User: How does this 70-residue minibinder sit on its target, a DUF3558 domain-containing protein from Antrihabitans stalactiti?

Target, possibly one domain of the protein: MRSGGLVRILRVAFPRSRRASLLLLAIGIAGCGGNGDSSVAVSAAPAAATHLTLGPCNSAADSEVVTATGVSTLTRVVTSPIGCQWEAGPASNLTVVRTWWYRGTSIEVERSHDLAARQQVADVKVGSLNGFSARVGADRCEVYLADVPDVVSWSVEFAGPPHADACDAATGLAQLSVDRGAQ

Starting design: MSLEEEVEAIARYIRDELKREFGPDLELKYEVKDRGFYFLVQFDFSNGKFFLARIYEEDGFLEVILEQIQ

The two are predicted to dock like this:
Amino acid sequence: MRSGGLVRILRVAFPRSRRASLLLLAIGIAGCGGNGDSSVAVSAAPAAATHLTLGPCNSAADSEVVTATGVSTLTRVVTSPIGCQWEAGPASNLTVVRTWWYRGTSIEVERSHDLAARQQVADVKVGSLNGFSARVGADRCEVYLADVPDVVSWSVEFAGPPHADACDAATGLAQLSVDRGAQ
Amino acid sequence: MSLEEEVEAIARYIRDELKREFGPDLELKYEVKDRGFYFLVQFDFSNGKFFLARIYEEDGFLEVILEQIQ
Repeated sequence: MRSGGLVRILRVAFPRSRRASLLLLAIGIAGCGGNGDSSVAVSAAPAAATHLTLGPCNSAADSEVVTATGVSTLTRVVTSPIGCQWEAGPASNLTVVRTWWYRGTSIEVERSHDLAARQQVADVKVGSLNGFSARVGADRCEVYLADVPDVVSWSVEFAGPPHADACDAATGLAQLSVDRGAQ
Repeated sequence: MSLEEEVEAIARYIRDELKREFGPDLELKYEVKDRGFYFLVQFDFSNGKFFLARIYEEDGFLEVILEQIQ
């Protein structure tokens, strides 16, 4: 992981009977991906942007996530100001759907993370927004859209045989966000 | 110590480490959600940084998967 490139996931194990065991926690540094943006505070009138106005869960309803994925047992387990996460199945084998609004990052930063992970990356366009998809087979896909100065993402990871292509599902949900957010 | 108490202790440990690493002067709140077969912990910094942890029992250990979202 490089550049804004944070260690996104860390795994640690704790013995159940720990009394004096030290916990080892290696936290990746997330906040130092960018150089200080010297082009600060350009007071020029902003051009009319395609900047989205998104509601909760990036304007997708729980039922629409179910419809896009075909996984009727998905339940929303995270609700936050910057996005949502739905899960189905046991903890050891979850179907996971996520949407995030990454504030103050760029599509280039997010693309570099996925290339370093050797995912299949392809350019996409959803509405007027450019971005990329990162795929692993038919069962995992992440879609990232440039909503300058932010990035909006949808990702789908199926636990078992997929009910739909993961990129089709993620792109369809991204299209929903773009359609509603452009209104 | 119950499983719930062990998970809460782990959550407090992670909170303290995250606060130390990312924002000693920031407010950091967490919430533990019991999902039945695992625990989900949401960590929210006052500046918008956001972490998730999944904690579950496997082979005599509590496995923790910590993810930085923002």

Advisor: The binder's fourth strand pairs backbone to backbone with the target stretch from Arg8 to Arg16. Its helix covers target Phe14 and Leu25, while its sheet and loops meet a surface that includes target Val77, Glu87 and Trp100. All structures and binding outcomes here are computational estimates, and none has been measured. Each trial is compared with the template, the best design up to that point.

User: What does p.Arg54Leu do?

Advisor: It is computed to be unfavorable. Arg54, on the binder's third strand, rests against target Leu94, and with leucine there is no reliable pose. Target Glu87 is nearby, so the positive charge may matter more than a hydrophobic match.

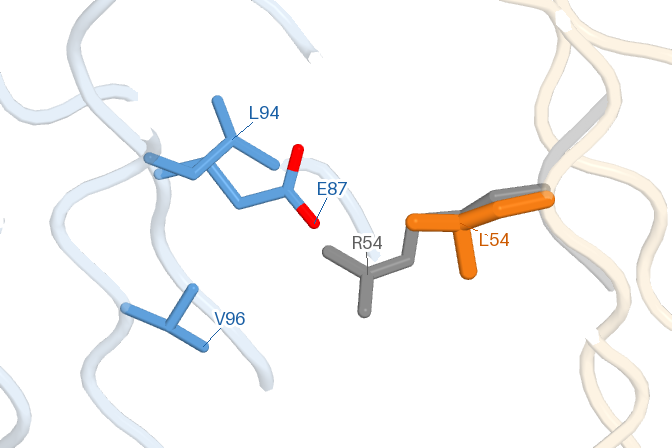
The p.Arg54Leu variant is overlaid on the template's pose near target Glu87, Leu94 and Val96, with the old side chain gray, the new one orange and target residues blue. Throughout, dashed lines are the polar contacts of just the one model drawn; the discussion ignores those that don't recur across predictions.

User: And p.Leu66His?

Advisor: This too is computed to be unfavorable. Binder Leu66 makes a backbone hydrogen bond with target Leu10, and histidine leaves the docking uncertain. A polar ring may fit poorly among the hydrophobic target residues there.

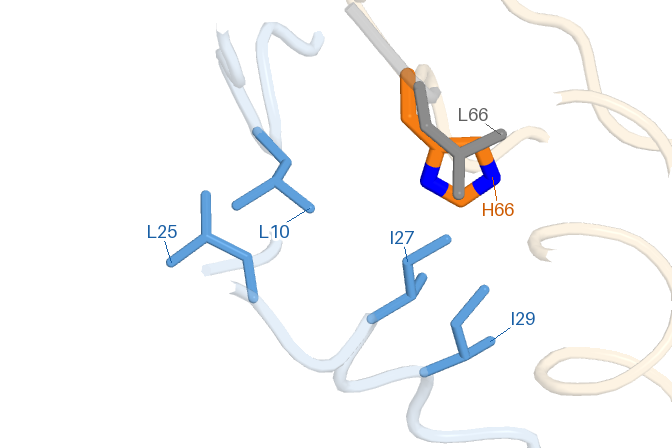
Binder p.Leu66His is shown with target Leu10, Leu25, Ile27 and Ile29.

User: What about p.Tyr38Lys?

Advisor: The mutation is computed to be strongly favorable and enters the template. In this binder loop, tyrosine hydrogen-bonds to target Glu87 and touches Ala91. Lysine forms a salt bridge with Glu87 instead, which plausibly helps. Changes elsewhere may contribute: binder Leu18, Ile69 and Gln70 gain contact with target Ile29, Ile82 and Arg103, respectively, while binder Phe50 leaves target Val78.

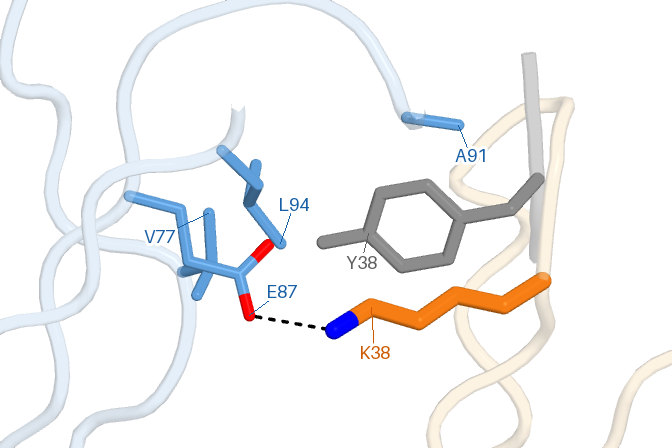
Binder p.Tyr38Lys appears with target Val77, Glu87, Ala91 and Leu94.

User: How does p.Gln42Trp fare?

Advisor: On this template it is computed to be strongly unfavorable. Gln42, on the binder's second strand, hydrogen-bonds to the backbone of target Thr79. The tryptophan variant has no dependable pose, so its contacts cannot tell us why.

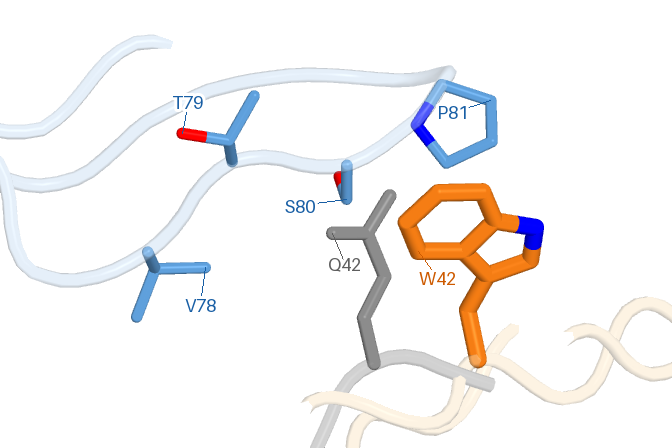
Binder p.Gln42Trp is drawn beside target Val78, Thr79, Ser80 and Pro81.

User: What happens with p.Glu57Ala?

Advisor: The change is computed to be very unfavorable. From the binder's third strand, Glu57 lies against target Arg16 and forms a salt bridge with it. Alanine has neither the reach nor the charge, which likely explains why no convincing complex emerges.

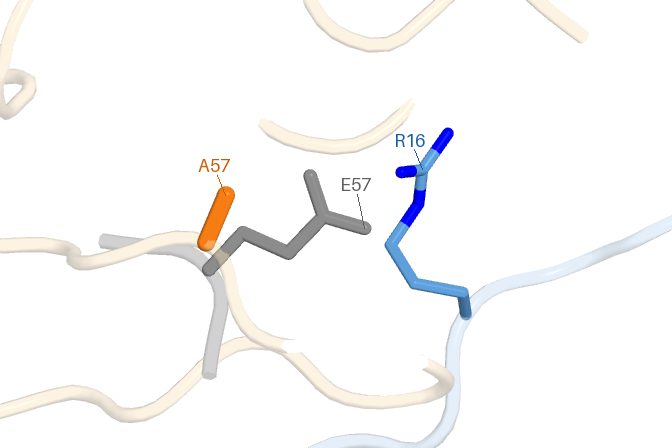
The p.Glu57Ala variant is overlaid on the template's pose at target Arg16.

User: And p.Glu67Tyr, on the pairing strand?

Advisor: It is computed to be strongly unfavorable. Binder Glu67 touches target Ile9 and pairs its charge with target Arg98. Tyrosine gives no trustworthy pose, possibly because it cannot supply that negative charge.

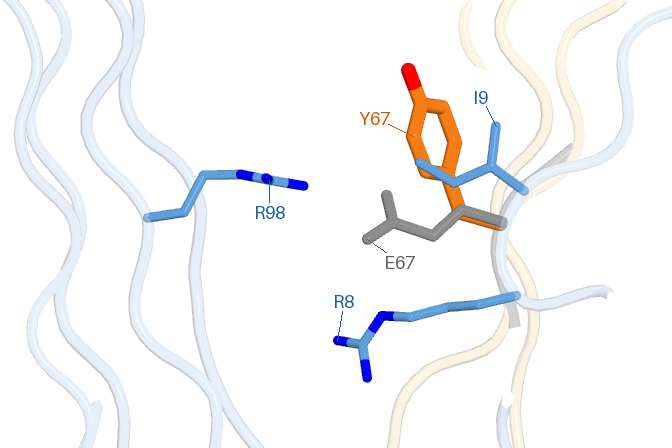
The p.Glu67Tyr variant is overlaid on the template's pose near target Arg8, Ile9 and Arg98.

User: What does p.Leu62Val do?

Advisor: This one is computed to be neutral, so leucine stays. Both residues make the backbone bond to target Phe14 and lie against target Arg16, although binder Tyr13 loses contact with Phe14. The smaller hydrophobic side chain appears sufficient.

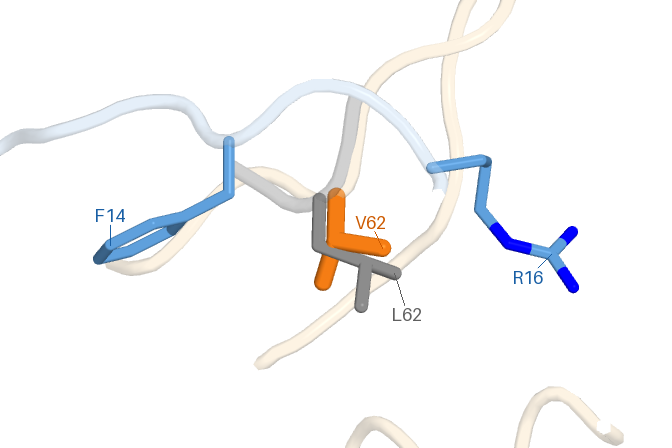
Binder p.Leu62Val is shown with target Phe14 and Arg16.

User: How about p.Leu66Phe?

Advisor: Phenylalanine is computed to be highly unfavorable. In this template, binder Leu66 touches target Ile29 as well as pairing with Leu10, and the variant cannot be placed with confidence. Since histidine also loses the pose, ring shape or bulk may be the problem, rather than polarity alone.

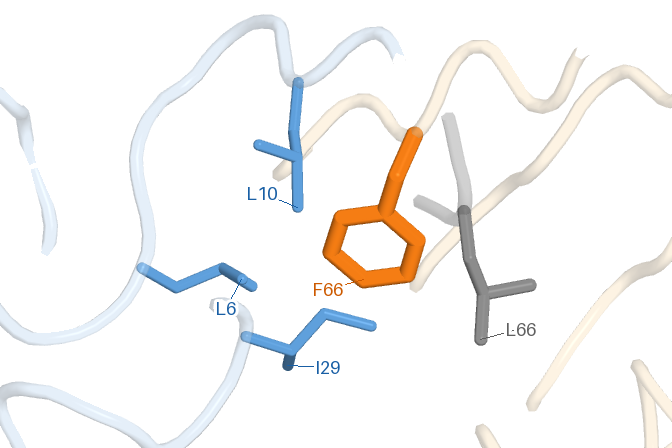
Binder p.Leu66Phe appears among target Leu6, Leu10 and Ile29.

User: What comes of p.Arg35Thr?

Advisor: It is computed to be strongly unfavorable. Arg35 extends from a binder loop across target Val77 to form a salt bridge with Glu87. Short, uncharged threonine yields no reliable pose, suggesting that length and positive charge are useful here.

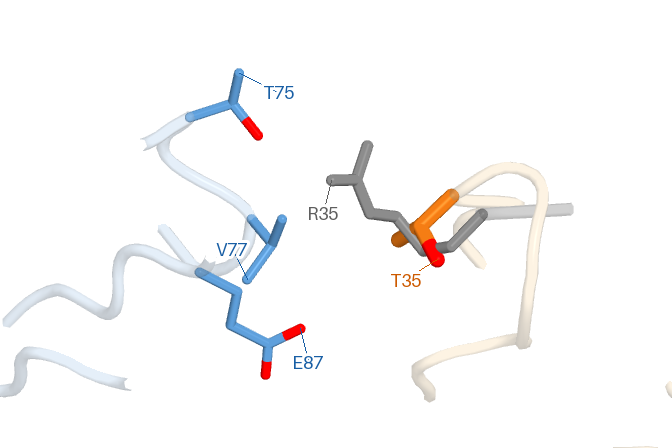
Binder p.Arg35Thr is drawn near target Thr75, Val77 and Glu87.

User: And p.Ile65Glu?

Advisor: The mutation is computed to be neutral and is not kept. On the binder's pairing strand, glutamate retains isoleucine's contact with target Arg11 and adds a salt bridge. However, binder Arg54 now sits close to target Arg98, and repulsion between them may cancel the benefit.

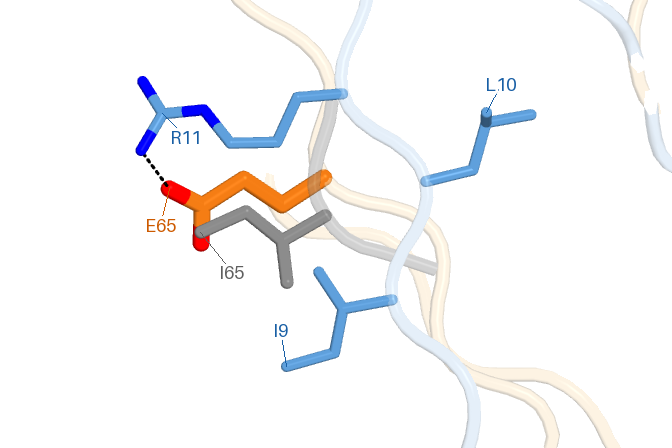
Binder p.Ile65Glu is shown beside target Ile9, Leu10 and Arg11.

User: What about p.Tyr13Ile + p.Gln70Asn?

Advisor: The pair is computed to be unfavorable. Tyr13, in the binder's helix, touches target Phe14 and Ile27 and hydrogen-bonds to the Ile27 backbone, whereas isoleucine only meets Leu25. At the binder's end, Gln70 contacts target Arg103 and bonds to its backbone, while the shorter asparagine rests on Ile82.

Binder Met1 gains target Arg18, but binder Glu6 and Leu18 lose target Ser17 and Ile29. The lost hydrogen bonds may matter, though neither mutation can be singled out.

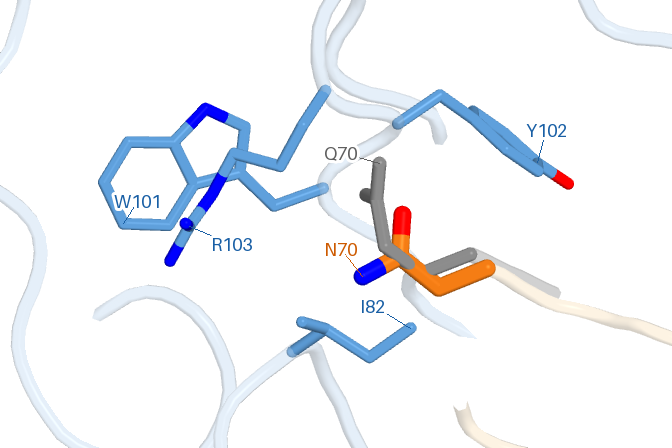
Binder p.Gln70Asn appears with target Ile82, Trp101, Tyr102 and Arg103.

User: How does p.Leu40Glu turn out?

Advisor: It is computed to be unfavorable. Leu40, on the binder's second strand, covers target Val77. With glutamate the pose shifts, leaving the new charge near target Asp114, which is also negative. Binder Arg35 finds target Glu110 and His113, but the helix loses contacts with target Phe14, Ser17 and Ile29. An acid seems a poor replacement on this hydrophobic patch.

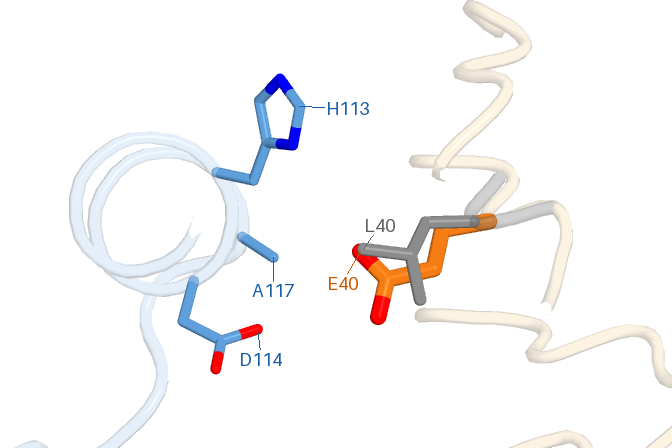
For p.Leu40Glu, the old binder is overlaid on the new pose near target His113, Asp114 and Ala117.

User: What do p.Lys38Asn + p.Glu63Trp do?

Advisor: Together they are computed to be favorable, and both join the template. Each removes a salt bridge. Binder position 38 gives up target Glu87 and only grazes Ala91. Position 63, on the pairing strand, trades its charge pair with target Arg11 for a broad ring lying across Arg11, Val12 and Ala13.

Binder Arg54 now bridges to target Glu87, and binder Leu52 meets target Trp100, while binder Leu3, Glu6 and Ile69 lose contacts. The wider packing and the replacement bridge could explain the gain, but the two mutations are not tested separately.

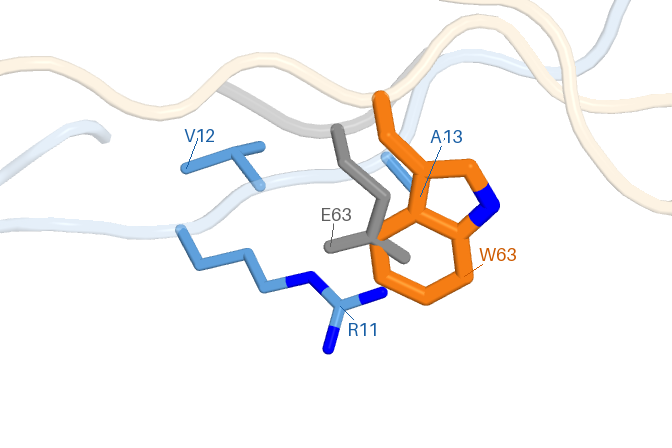
Binder p.Glu63Trp is shown against target Arg11, Val12 and Ala13.

User: And p.Leu66Ile + p.Gln70Asn?

Advisor: This combination is computed to be unfavorable. Binder Ile66 keeps the backbone bond to target Leu10, while Asn70 again exchanges target Arg103 for Ile82. That lost hold on Arg103 is the visible cost, although isoleucine's different branching could also contribute.

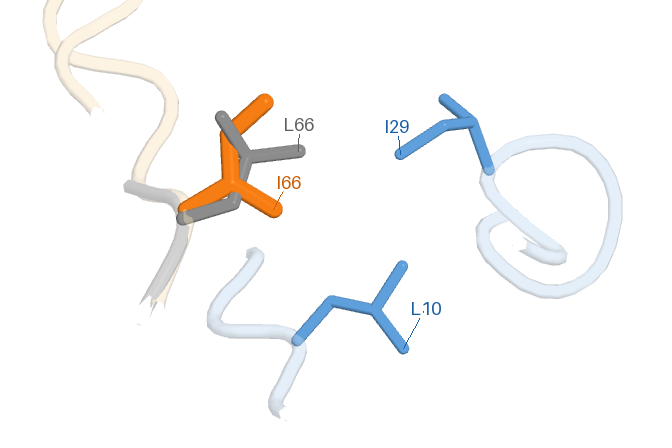
Binder p.Leu66Ile is drawn with target Leu10 and Ile29.

User: What about p.Tyr13Ile + p.Asn38Lys?

Advisor: They are computed to be strongly unfavorable. Binder Tyr13 here touches target Phe14 and Leu25 and bonds to the Leu25 backbone, whereas isoleucine reaches only Leu24. Binder Lys38 regains the bridge to target Glu87, but binder Arg54 loses it.

Binder Leu3 recovers target Arg16, while binder Lys33 and Leu52 lose target Val77 and Trp100. Lysine helps in an earlier trial, so losing the tyrosine is a reasonable suspect, but competition for Glu87 is also possible.

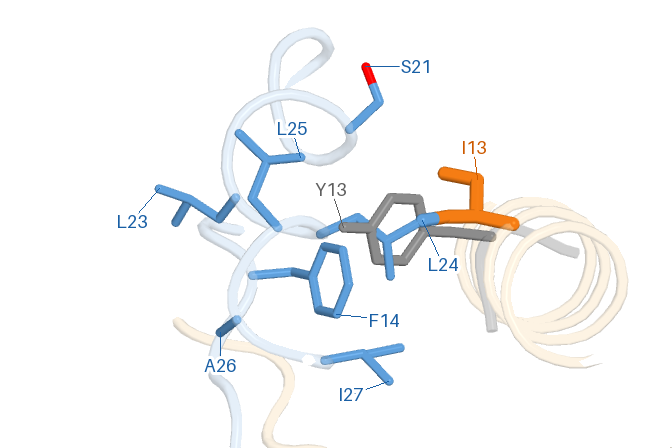
Binder p.Tyr13Ile is shown near target Phe14, Leu24, Leu25 and Ile27.

User: What does p.Gln42Trp do on the current template?

Advisor: Here it is computed to be favorable and is carried forward. Like glutamine, binder Trp42 hydrogen-bonds to the backbone of target Thr79, and its ring adds packing on Ser80 and Pro81. Binder Asp44 gains a salt bridge with target Arg103, and binder Gln68 and Ile69 gain hydrogen bonds to target Arg8. Binder Lys33, Phe37 and Leu52 lose contacts.

The same mutation is strongly unfavorable before Asn38 and Trp63 are present, so its value appears to depend on the surrounding design. The contacts do not reveal why.

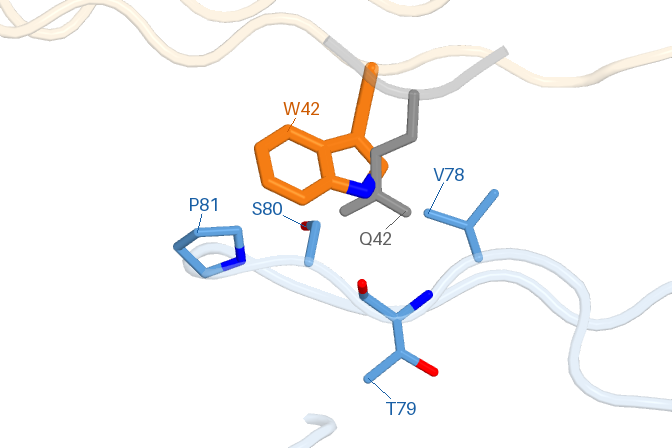
Binder p.Gln42Trp appears with target Val78, Thr79, Ser80 and Pro81.

User: How does p.Ile69Gln fare?

Advisor: It is computed to be very unfavorable. Ile69, in the binder's tail, lies against target Trp100 and Tyr102, and its backbone bonds to target Arg8. No credible pose remains with glutamine, probably because a polar amide suits that aromatic surface less well.

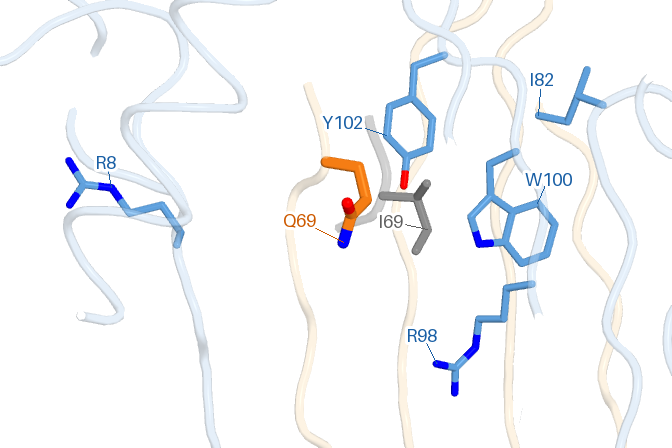
Binder p.Ile69Gln is drawn near target Arg8, Ile82, Trp100 and Tyr102.

User: And p.Glu67Gln?

Advisor: The swap is computed to be unfavorable. Binder Gln67 loses the salt bridge to target Arg98 and merely brushes Arg8 and Ile9, while binder Gln68 loses a hydrogen bond to Arg8. Glutamine is nearly glutamate's size, so this result, alongside the tyrosine trial, points to the charge.

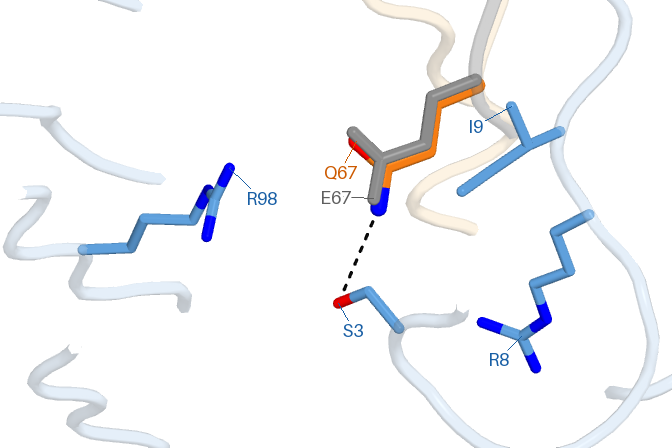
Binder p.Glu67Gln is shown with target Arg8, Ile9 and Arg98.

User: Which design is best overall?

Advisor: It is the starting design with p.Tyr38Asn + p.Gln42Trp + p.Glu63Trp. These changes together are computed to be strongly favorable, and the interface is confidently predicted.

Final design: MSLEEEVEAIARYIRDELKREFGPDLELKYEVKDRGFNFLVWFDFSNGKFFLARIYEEDGFLWVILEQIQ

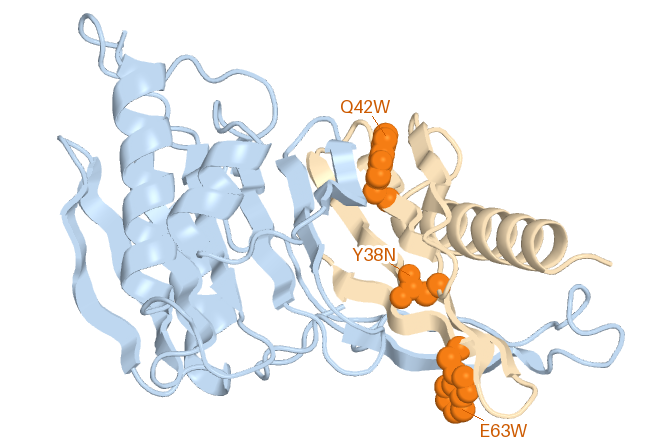
The whole final complex shows the target in pale blue and the binder in pale orange, with side chains that differ from the start as orange spheres.

User: What does this target want from a binder?

Advisor: The predictions favor a strand paired along target Arg8 to Arg16, with matching charges around it. Binder Glu57 and Glu67 supply acids for target Arg16 and Arg98, while binder Arg35 and Arg54 supply long, positive side chains for target Glu87. Position 38 can apparently be neutral when those arginines serve Glu87.

For packing, they favor binder Leu40 on target Val77, Ile69 on target Trp100 and Tyr102, and leucine at position 66. Binder Trp63 across target Arg11 to Ala13 and Trp42 on target Ser80 and Pro81 suit the final design, though the first is never tested alone and the second depends on context. Binder Tyr13 and Gln70, which reach the target's backbone, seem worth keeping, on evidence from paired mutations only. Position 62 tolerates valine, and position 65 tolerates glutamate.

The predictions argue against removing the charges at binder positions 35, 54, 57 and 67, placing rings at 66, or putting polar side chains at 40 and 69.